# A helical minibinder against a DUF3368 protein

The target, a DUF3368 domain-containing protein from a Cloacimonadota bacterium: MELLISDTCILIDLHNGELLEKIHELPYSLGIPDAIIYGTFDDEPELNRINAEQIIDAGFQVFSLDSDGLLEVFEIYNKYTKPSLTDIFGLVVAKRNNAILLTGDGSLRKSAAKENVEVKGTLWIMDEMIKHDILDKEYAAKSLNKILVEGAYLPKSECQKRLEQWKS

The starting binder, 86 residues long: HESREEREERREERRERRQELREELNELKEEFNEAFAELFELAFEAEEADGEEARRLREEIAEKAEEIREISREMREIVEELREAR

Predicted structure:
């Protein structure tokens, strides 16, 4: 079963779209780095609205890095100038576990490609939920609108296509 | 059979226990962040070191990494206690 490693932005989107309690129904394993779920060096204050209890309840397993993994976080953080430390944690956990990284950040997507880590975003998660009959299209459209109202960084044209396809 | 007063007392005890757990979790979050910052300082020093000094620094990094993992395990236990105290 494939493992998905989540970053902060994906958790915020899932929460705002009222999808966080449903993601465990997908046929994937779910993970989150300890530095993201517990970290105090995260620059995302909105994550404080999603406590660790809710993330664990949603089915996310916590991943820690060993000494070599933490050194790799340091090396990659120095190698690229744009991704945050939190982003690099997600990337390294995904890389070392041969997992898919869930992120919506364009600069992190570029770094992930150079590190040979597959990336997926919020829209892919919603497409998967519809494919597996976890969401119907009406619910998905409402969720996406809620996510967009909160200012999510999603590709506008892809969002509009889905809203048109999902509204009846 | 439980009275209204007994239910209210248990709710208050649960709130107090949860508050204590949250304060402990916040202290551990600070310890986690400090330990990680120290690990980065060691890693930076290790880049400039060679020979025996580099080996010594790598041993310190491994010890710090284990400290970080222990703090992470402690935080996980507190979150589980919070979930049980709901």

Two binder helices lie across a largely helical site. On the target, Phe41, Leu70, Leu71, Phe74, Leu85 and Phe89 form a hydrophobic patch. Asp34, Tyr38 and Ser64 offer polar groups nearby, and Glu53 and Asp57 form an acidic edge.

All structures and binding changes here are computed, and none is measured in the lab. Each trial makes substitutions in the binder and is compared with the running best, initially the starting design.

## The polar centre and the hydrophobic patch

Trial 1 is Asn33Leu + Ser72Gly. Asn33 grazes target Thr40 and Phe41, while Ser72 hydrogen-bonds to target Asp34 and Ser64. The pair is predicted to weaken binding greatly and is dropped. Leu33 settles against target Phe41, but Gly72 loses the serine's hydrogen bonds. That loss is a likely cause, along with glycine's tendency to loosen a helix.

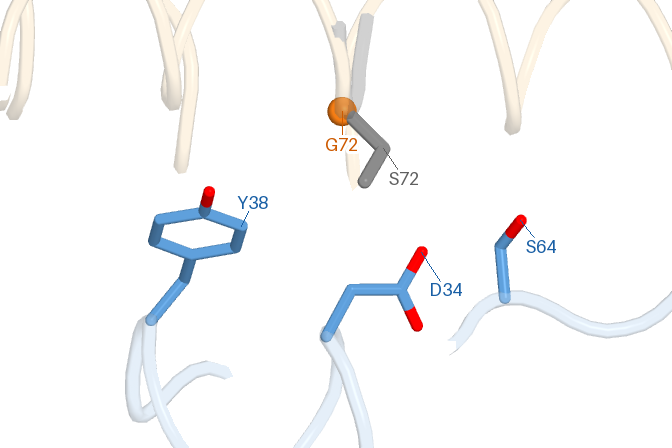
Ser72Gly near target Asp34, Tyr38 and Ser64, with the old side chain gray, the new residue orange and the target's residues blue. Here and below, any dashes link polar atoms that lie close in one sampled model; the text counts only contacts that most of the models share.

Trial 2 combines Phe40Gly + Ala65Val. Phe40 rests on target Phe74 and Leu85, and Ala65 on target Ser67. Binding is predicted to weaken, so the starting design stays. Val65 additionally reaches target Leu70, but Gly40 hardly meets Phe74, probably leaving hydrophobic surface uncovered.

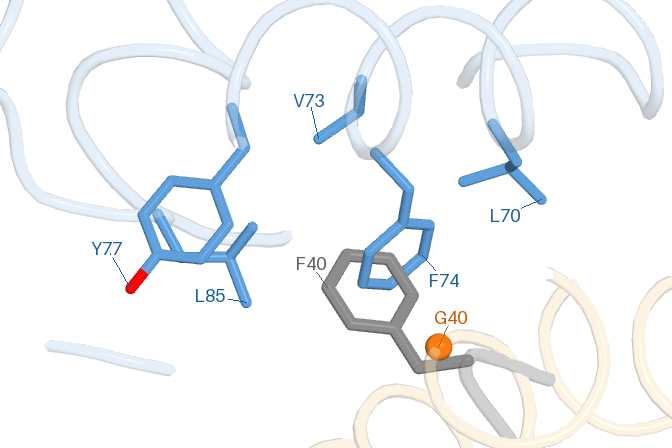
Phe40Gly with target Leu70, Val73, Phe74, Tyr77 and Leu85.

In trial 3, Asn33Thr + Glu77Gly, the asparagine skims target Thr40 and Phe41, and the glutamate has no lasting target contact. Predicted binding is about the same, and neither is kept. Thr33 hydrogen-bonds to the backbone of target Thr40, apparently to little effect, while Gly77 also makes no steady contact.

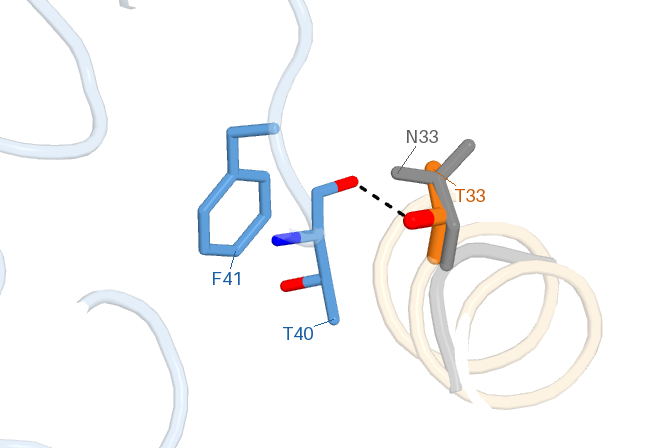
Asn33Thr beside target Thr40 and Phe41.

Trial 4, Asn33Met + Arg69Trp, replaces the same asparagine and an arginine that brushes target Ser64, Leu65 and Asp66. The prediction hardly moves, and the running best stands. Met33 finds no steady partner and Trp69 only grazes Ser64, so the added bulk seems to bury little.

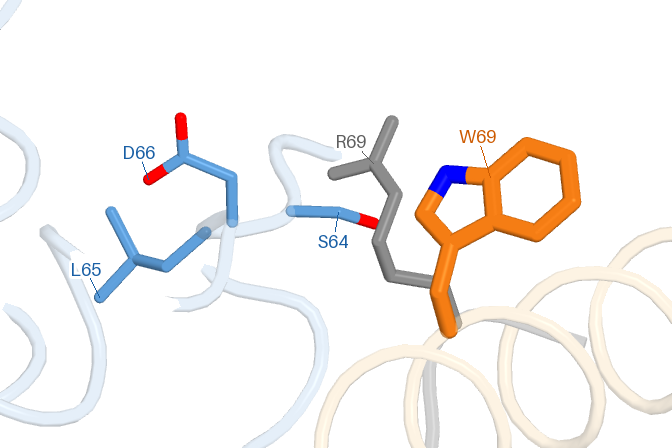
Arg69Trp beside target Ser64, Leu65 and Asp66.

Trial 5 makes Glu47Thr + Met75Trp. Glu47 lies against target Phe74, and Met75 against target Tyr38. This pair is predicted to weaken binding and is discarded. Thr47 loses its contact, while Trp75 spreads over target Ile37, Tyr38, Ala52, Ile56 and Val62. Contacts shift elsewhere too, suggesting that the large ring may disturb the fit.

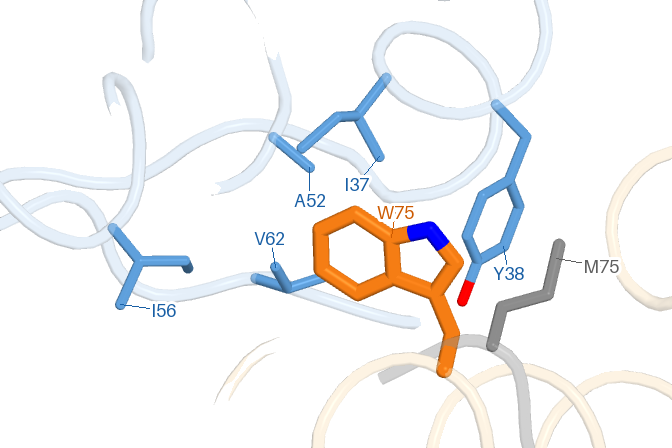
Met75Trp among target Ile37, Tyr38, Ala52, Ile56 and Val62.

Trial 6 is Lys29Gln + Phe36Trp. Lys29 leans on target Tyr38 and Thr40, and Phe36 nestles among target Phe41, Leu70, Leu85 and Phe89. Weaker binding is predicted, and both are set aside. Gln29 hydrogen-bonds to the backbone of target Tyr38, while Trp36 trades target Leu85 for Ala35. The pocket may suit the smaller ring better.

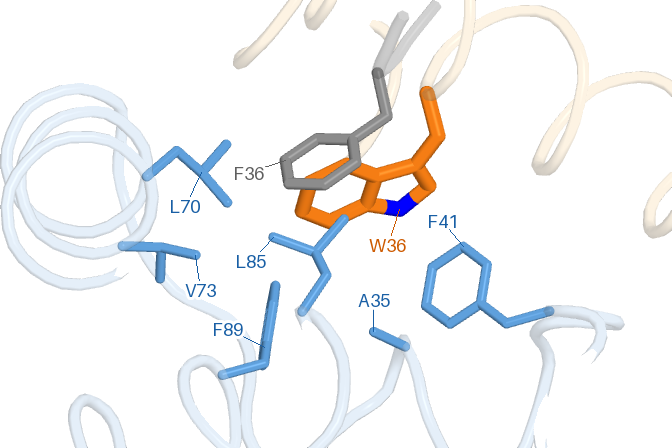
Phe36Trp with target Ala35, Phe41, Leu70, Val73, Leu85 and Phe89.

## The acidic edge and the surface around target Phe74

Trial 7 pairs Glu47Phe + Arg83His. Glu47 contacts target Phe74, while Arg83 lies along target Glu53 and Ile56 and forms a salt bridge with Asp57. The substitutions are predicted to weaken binding and are not kept. Phe47 meets target Phe74 and Glu75, and His83 retains only a hydrogen bond to Asp57. Shorter and mostly uncharged, histidine probably suits this acidic surface less well.

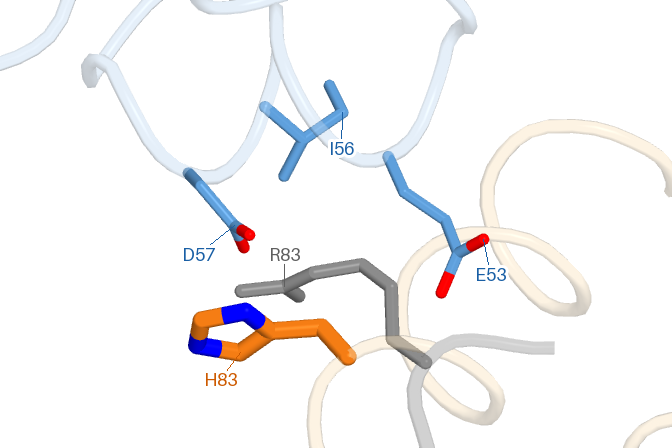
Arg83His facing target Glu53, Ile56 and Asp57.

Trial 8, Phe40Ile + Arg83Met, replaces the ring on target Phe74 and Leu85 and the arginine paired with target Asp57. Predicted binding falls sharply, leaving the running best unchanged. Ile40 keeps the ring's partners, but Met83 holds only target Ile56, and binder Phe36 slips off target Phe41 and Leu70. The lost charge and looser packing could both contribute.

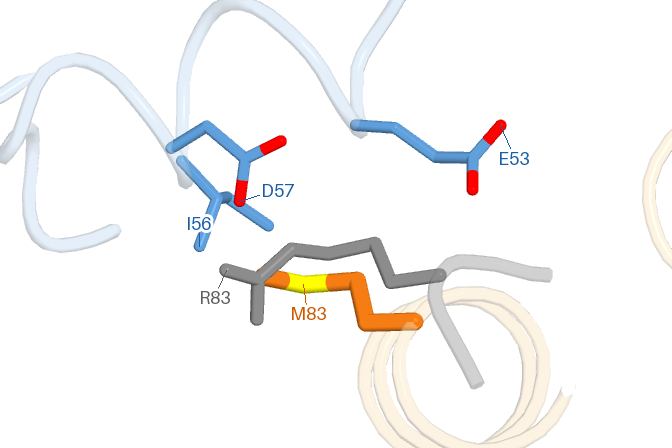
Arg83Met facing target Glu53, Ile56 and Asp57.

Trial 9 tests Ala43Ile + Ala62Leu. Ala43 sits against target Phe74, and Ala62 is only just in reach of target Ser67. The pair is predicted to weaken binding and is dropped. Ile43 still meets Phe74 and Leu62 reaches target Leu71, but binder Arg86 loses its salt bridge to target Glu53. The extra bulk may nudge the helices out of place.

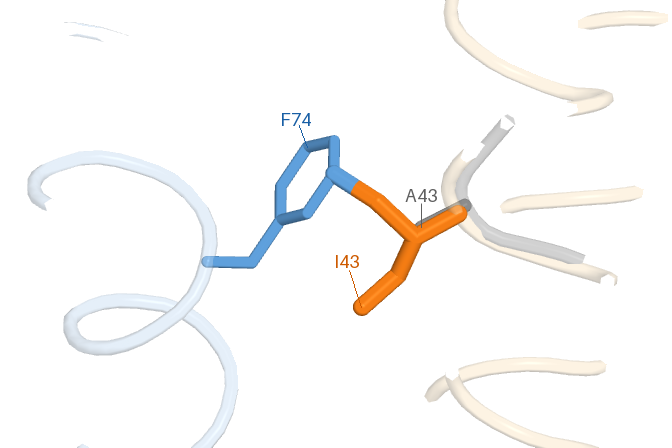
Ala43Ile beside target Phe74, with the old binder laid onto the new pose.

Trial 10 is Ala37Tyr + Leu82Met. Ala37 has no lasting target contact, and Leu82 rests on target Glu53. Together they are predicted to strengthen binding, and this design becomes the running best. Tyr37 reaches target Leu85 while Met82 stays on Glu53. Binder Phe36 also gains target Val73, and binder Val79 gains target Tyr38. Fuller hydrophobic coverage is a plausible reason, though neither substitution can be credited alone.

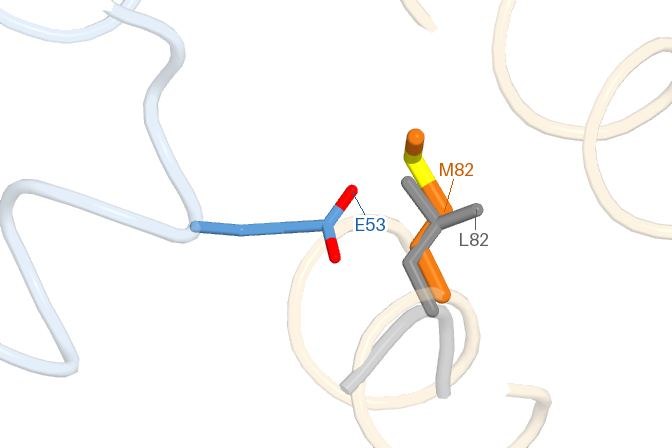
Leu82Met against target Glu53.

## Around target Asp34, Leu70 and Phe74

Trial 11 combines Glu47Phe + Ser72His, replacing the glutamate on target Phe74 and the serine bonded to target Asp34 and Ser64. Binding is predicted to weaken, so neither is adopted. Phe47 stays on Phe74. His72 keeps a hydrogen bond to Asp34 but loses Ser64, and it presses against target Asp34 and Ala35 as binder Phe32 leaves them. This spot probably favors a small polar side chain.

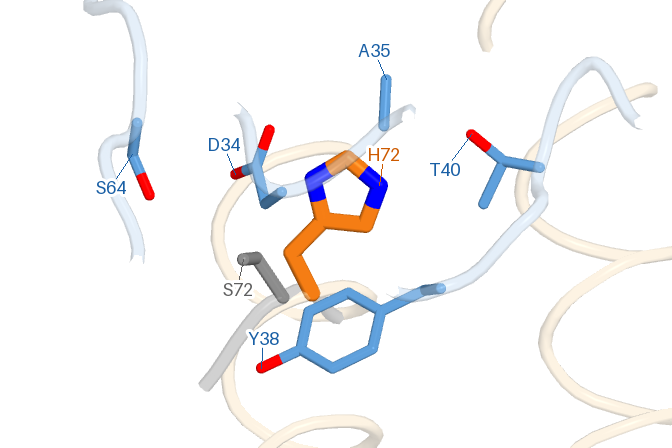
Ser72His among target Asp34, Ala35, Tyr38, Thr40 and Ser64.

In trial 12, Leu39Tyr + Ala65Gly, the leucine covers target Leu70 and the alanine touches target Ser67. A large loss of binding is predicted, and the pair is discarded. Tyr39 meets target Leu70 and Leu71 and hydrogen-bonds to the backbone of Ser67 and Leu71, but Gly65 makes only faint contact and binder Ile61 leaves Leu71. Crowding by tyrosine or a more flexible helix could be responsible.

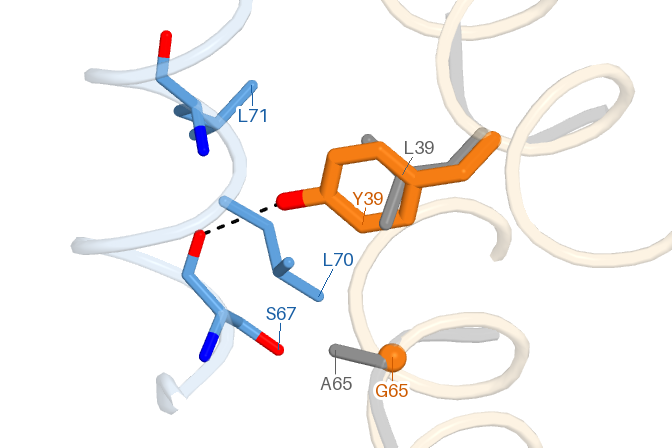
Leu39Tyr + Ala65Gly with target Ser67, Leu70 and Leu71.

Trial 13 makes Phe44Thr + Arg69Tyr. Phe44 lies on target Phe74, and Arg69 skims target Ser64, Leu65 and Asp66. These are predicted to weaken binding and are not retained. Tyr69 settles on Ser64, while Thr44 scarcely reaches Phe74. Since an aromatic residue at 69 is tolerated in trial 4, the lost ring at 44 is the likelier cause.

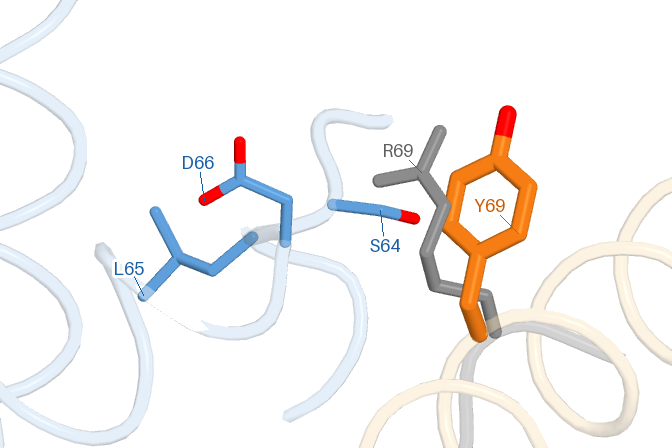
Arg69Tyr beside target Ser64, Leu65 and Asp66.

Trial 14 is Arg18Phe + Phe40Glu. Arg18 forms a salt bridge with target Glu53, and Phe40 now covers target Val73, Phe74, Tyr77 and Leu85. Predicted binding drops steeply, and the running best stands. Phe18 merely rests on Glu53, although binder Arg22 takes over the salt bridge. Glu40 retains only Phe74, and binder Tyr37 and Phe44 lose their contacts. A charge in this hydrophobic patch is probably costly.

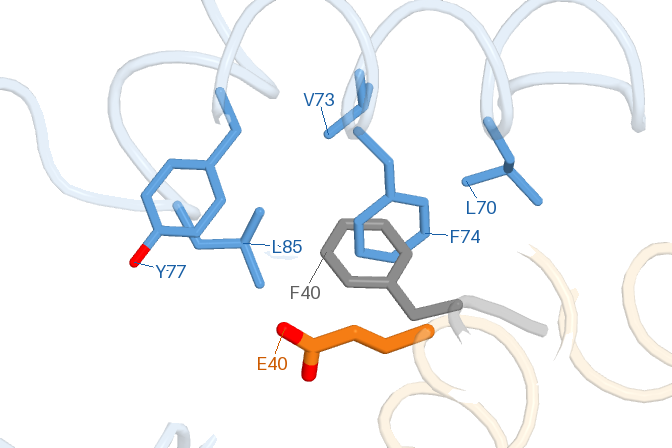
Phe40Glu with target Leu70, Val73, Phe74, Tyr77 and Leu85.

Trial 15 tests Asn33Ser + Phe44Tyr. In the running best, Asn33 hydrogen-bonds to the backbone of target Thr40, and Phe44 contacts target Phe74. Binding is predicted to stay about level, and neither is carried forward. Ser33 loses the hydrogen bond, while Tyr44 stays on Phe74 and bonds to target Asn78. The changes may offset each other, or both may matter little.

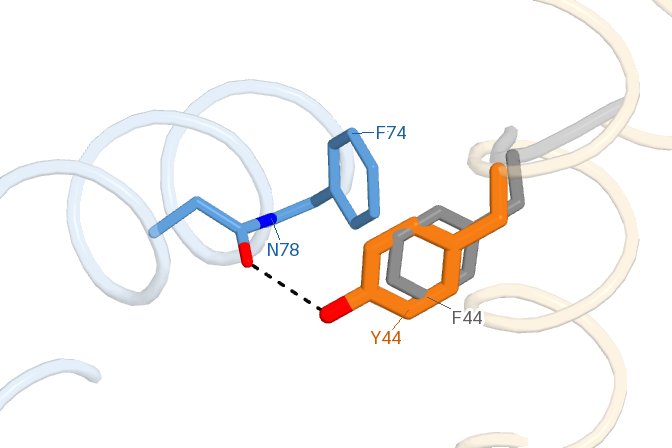
Phe44Tyr with target Phe74 and Asn78.

## The rim of the interface

Trial 16, Ala62Ser + Met82His, replaces an alanine grazing target Ser67 and a methionine lying on target Glu53. The pair is predicted to weaken binding and is set aside. Ser62 remains a marginal contact, and His82 stays on Glu53 and adds a hydrogen bond to it. The contacts do not explain the decline.

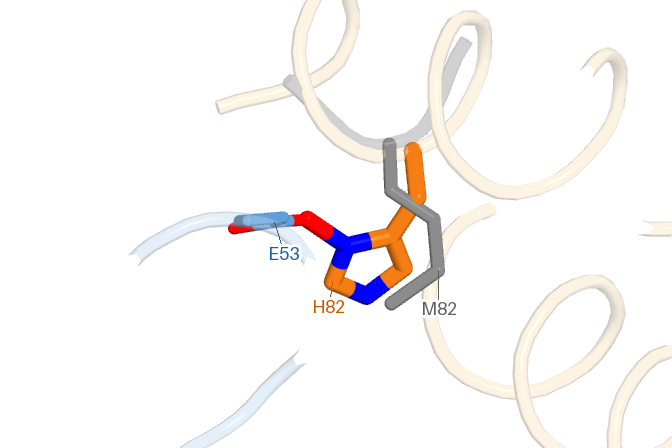
Met82His against target Glu53.

Trial 17 is Ala62Asp + Arg69Leu. Ala62 brushes target Ser67, and Arg69 brushes target Ser64, Leu65 and Asp66. This combination is predicted to strengthen binding and becomes the running best. Asp62 hydrogen-bonds to Ser67, binder Arg58 gains a salt bridge to target Asp68, and Leu69 remains peripheral. The new polar links may explain the gain, but the two substitutions are not tested separately.

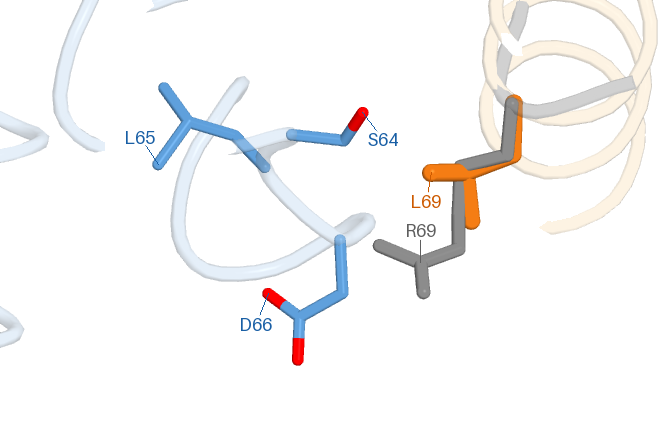
Arg69Leu beside target Ser64, Leu65 and Asp66.

Trial 18 pairs Asn33Thr + Glu47Arg. Asn33 is again only lightly against target Thr40 and Phe41, and Glu47 lies on target Phe74. No clear change in binding is predicted, so neither is kept. Thr33 bonds to the backbone of target Thr40, and Arg47 forms a salt bridge with target Glu75 while still touching Phe74. Such links may be too exposed to water to add much.

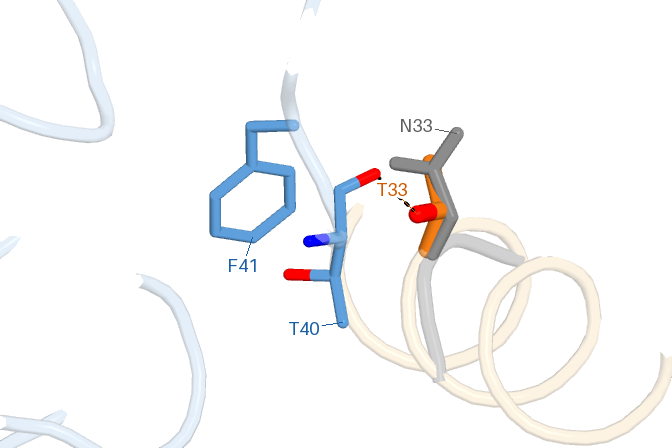
Asn33Thr beside target Thr40 and Phe41.

## What the target wants from a binder

The overall best comes from trial 17 and carries Ala37Tyr + Ala62Asp + Arg69Leu + Leu82Met. It is predicted to bind more strongly than the starting design, with a confidently modelled interface.

Its sequence: HESREEREERREERRERRQELREELNELKEEFNEAFYELFELAFEAEEADGEEARRLREEIDEKAEEILEISREMREIVEEMREAR

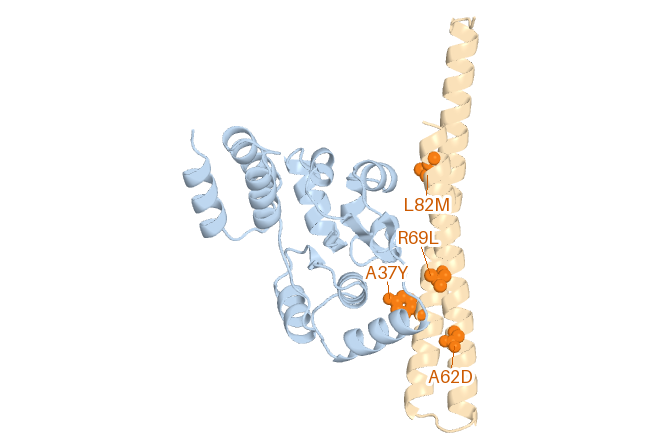
The whole final complex, with the target pale blue, the binder pale orange and the side chains that differ from the start shown as orange spheres.

Because substitutions come in pairs, preferences at single positions are inferences. The predictions favor an aromatic face over the target's hydrophobic patch: binder Phe36 in the pocket by target Phe41 and Phe89, binder Phe40 over target Phe74 and Leu85, Tyr37 beside it, and Phe or Tyr at 44. Nearby, they favor retaining binder Leu39, Ala43 and Ala65.

They also favor small, polar Ser72 against target Asp34 and Ser64, and binder Arg18 and Arg83 at the acidic edge. Binder Met75 and Met82 supply flexible hydrophobic contact, and Asp62, which arrives with Leu69, supplies a hydrogen bond to target Ser67. Binder position 33 accepts several side chains with little predicted effect.

The changes to avoid, judging by these predictions, are shrinking or charging the aromatic face, putting glycine at helical contact positions, removing the arginines at the acidic edge, and forcing larger rings into binder positions 36, 39, 72 or 75.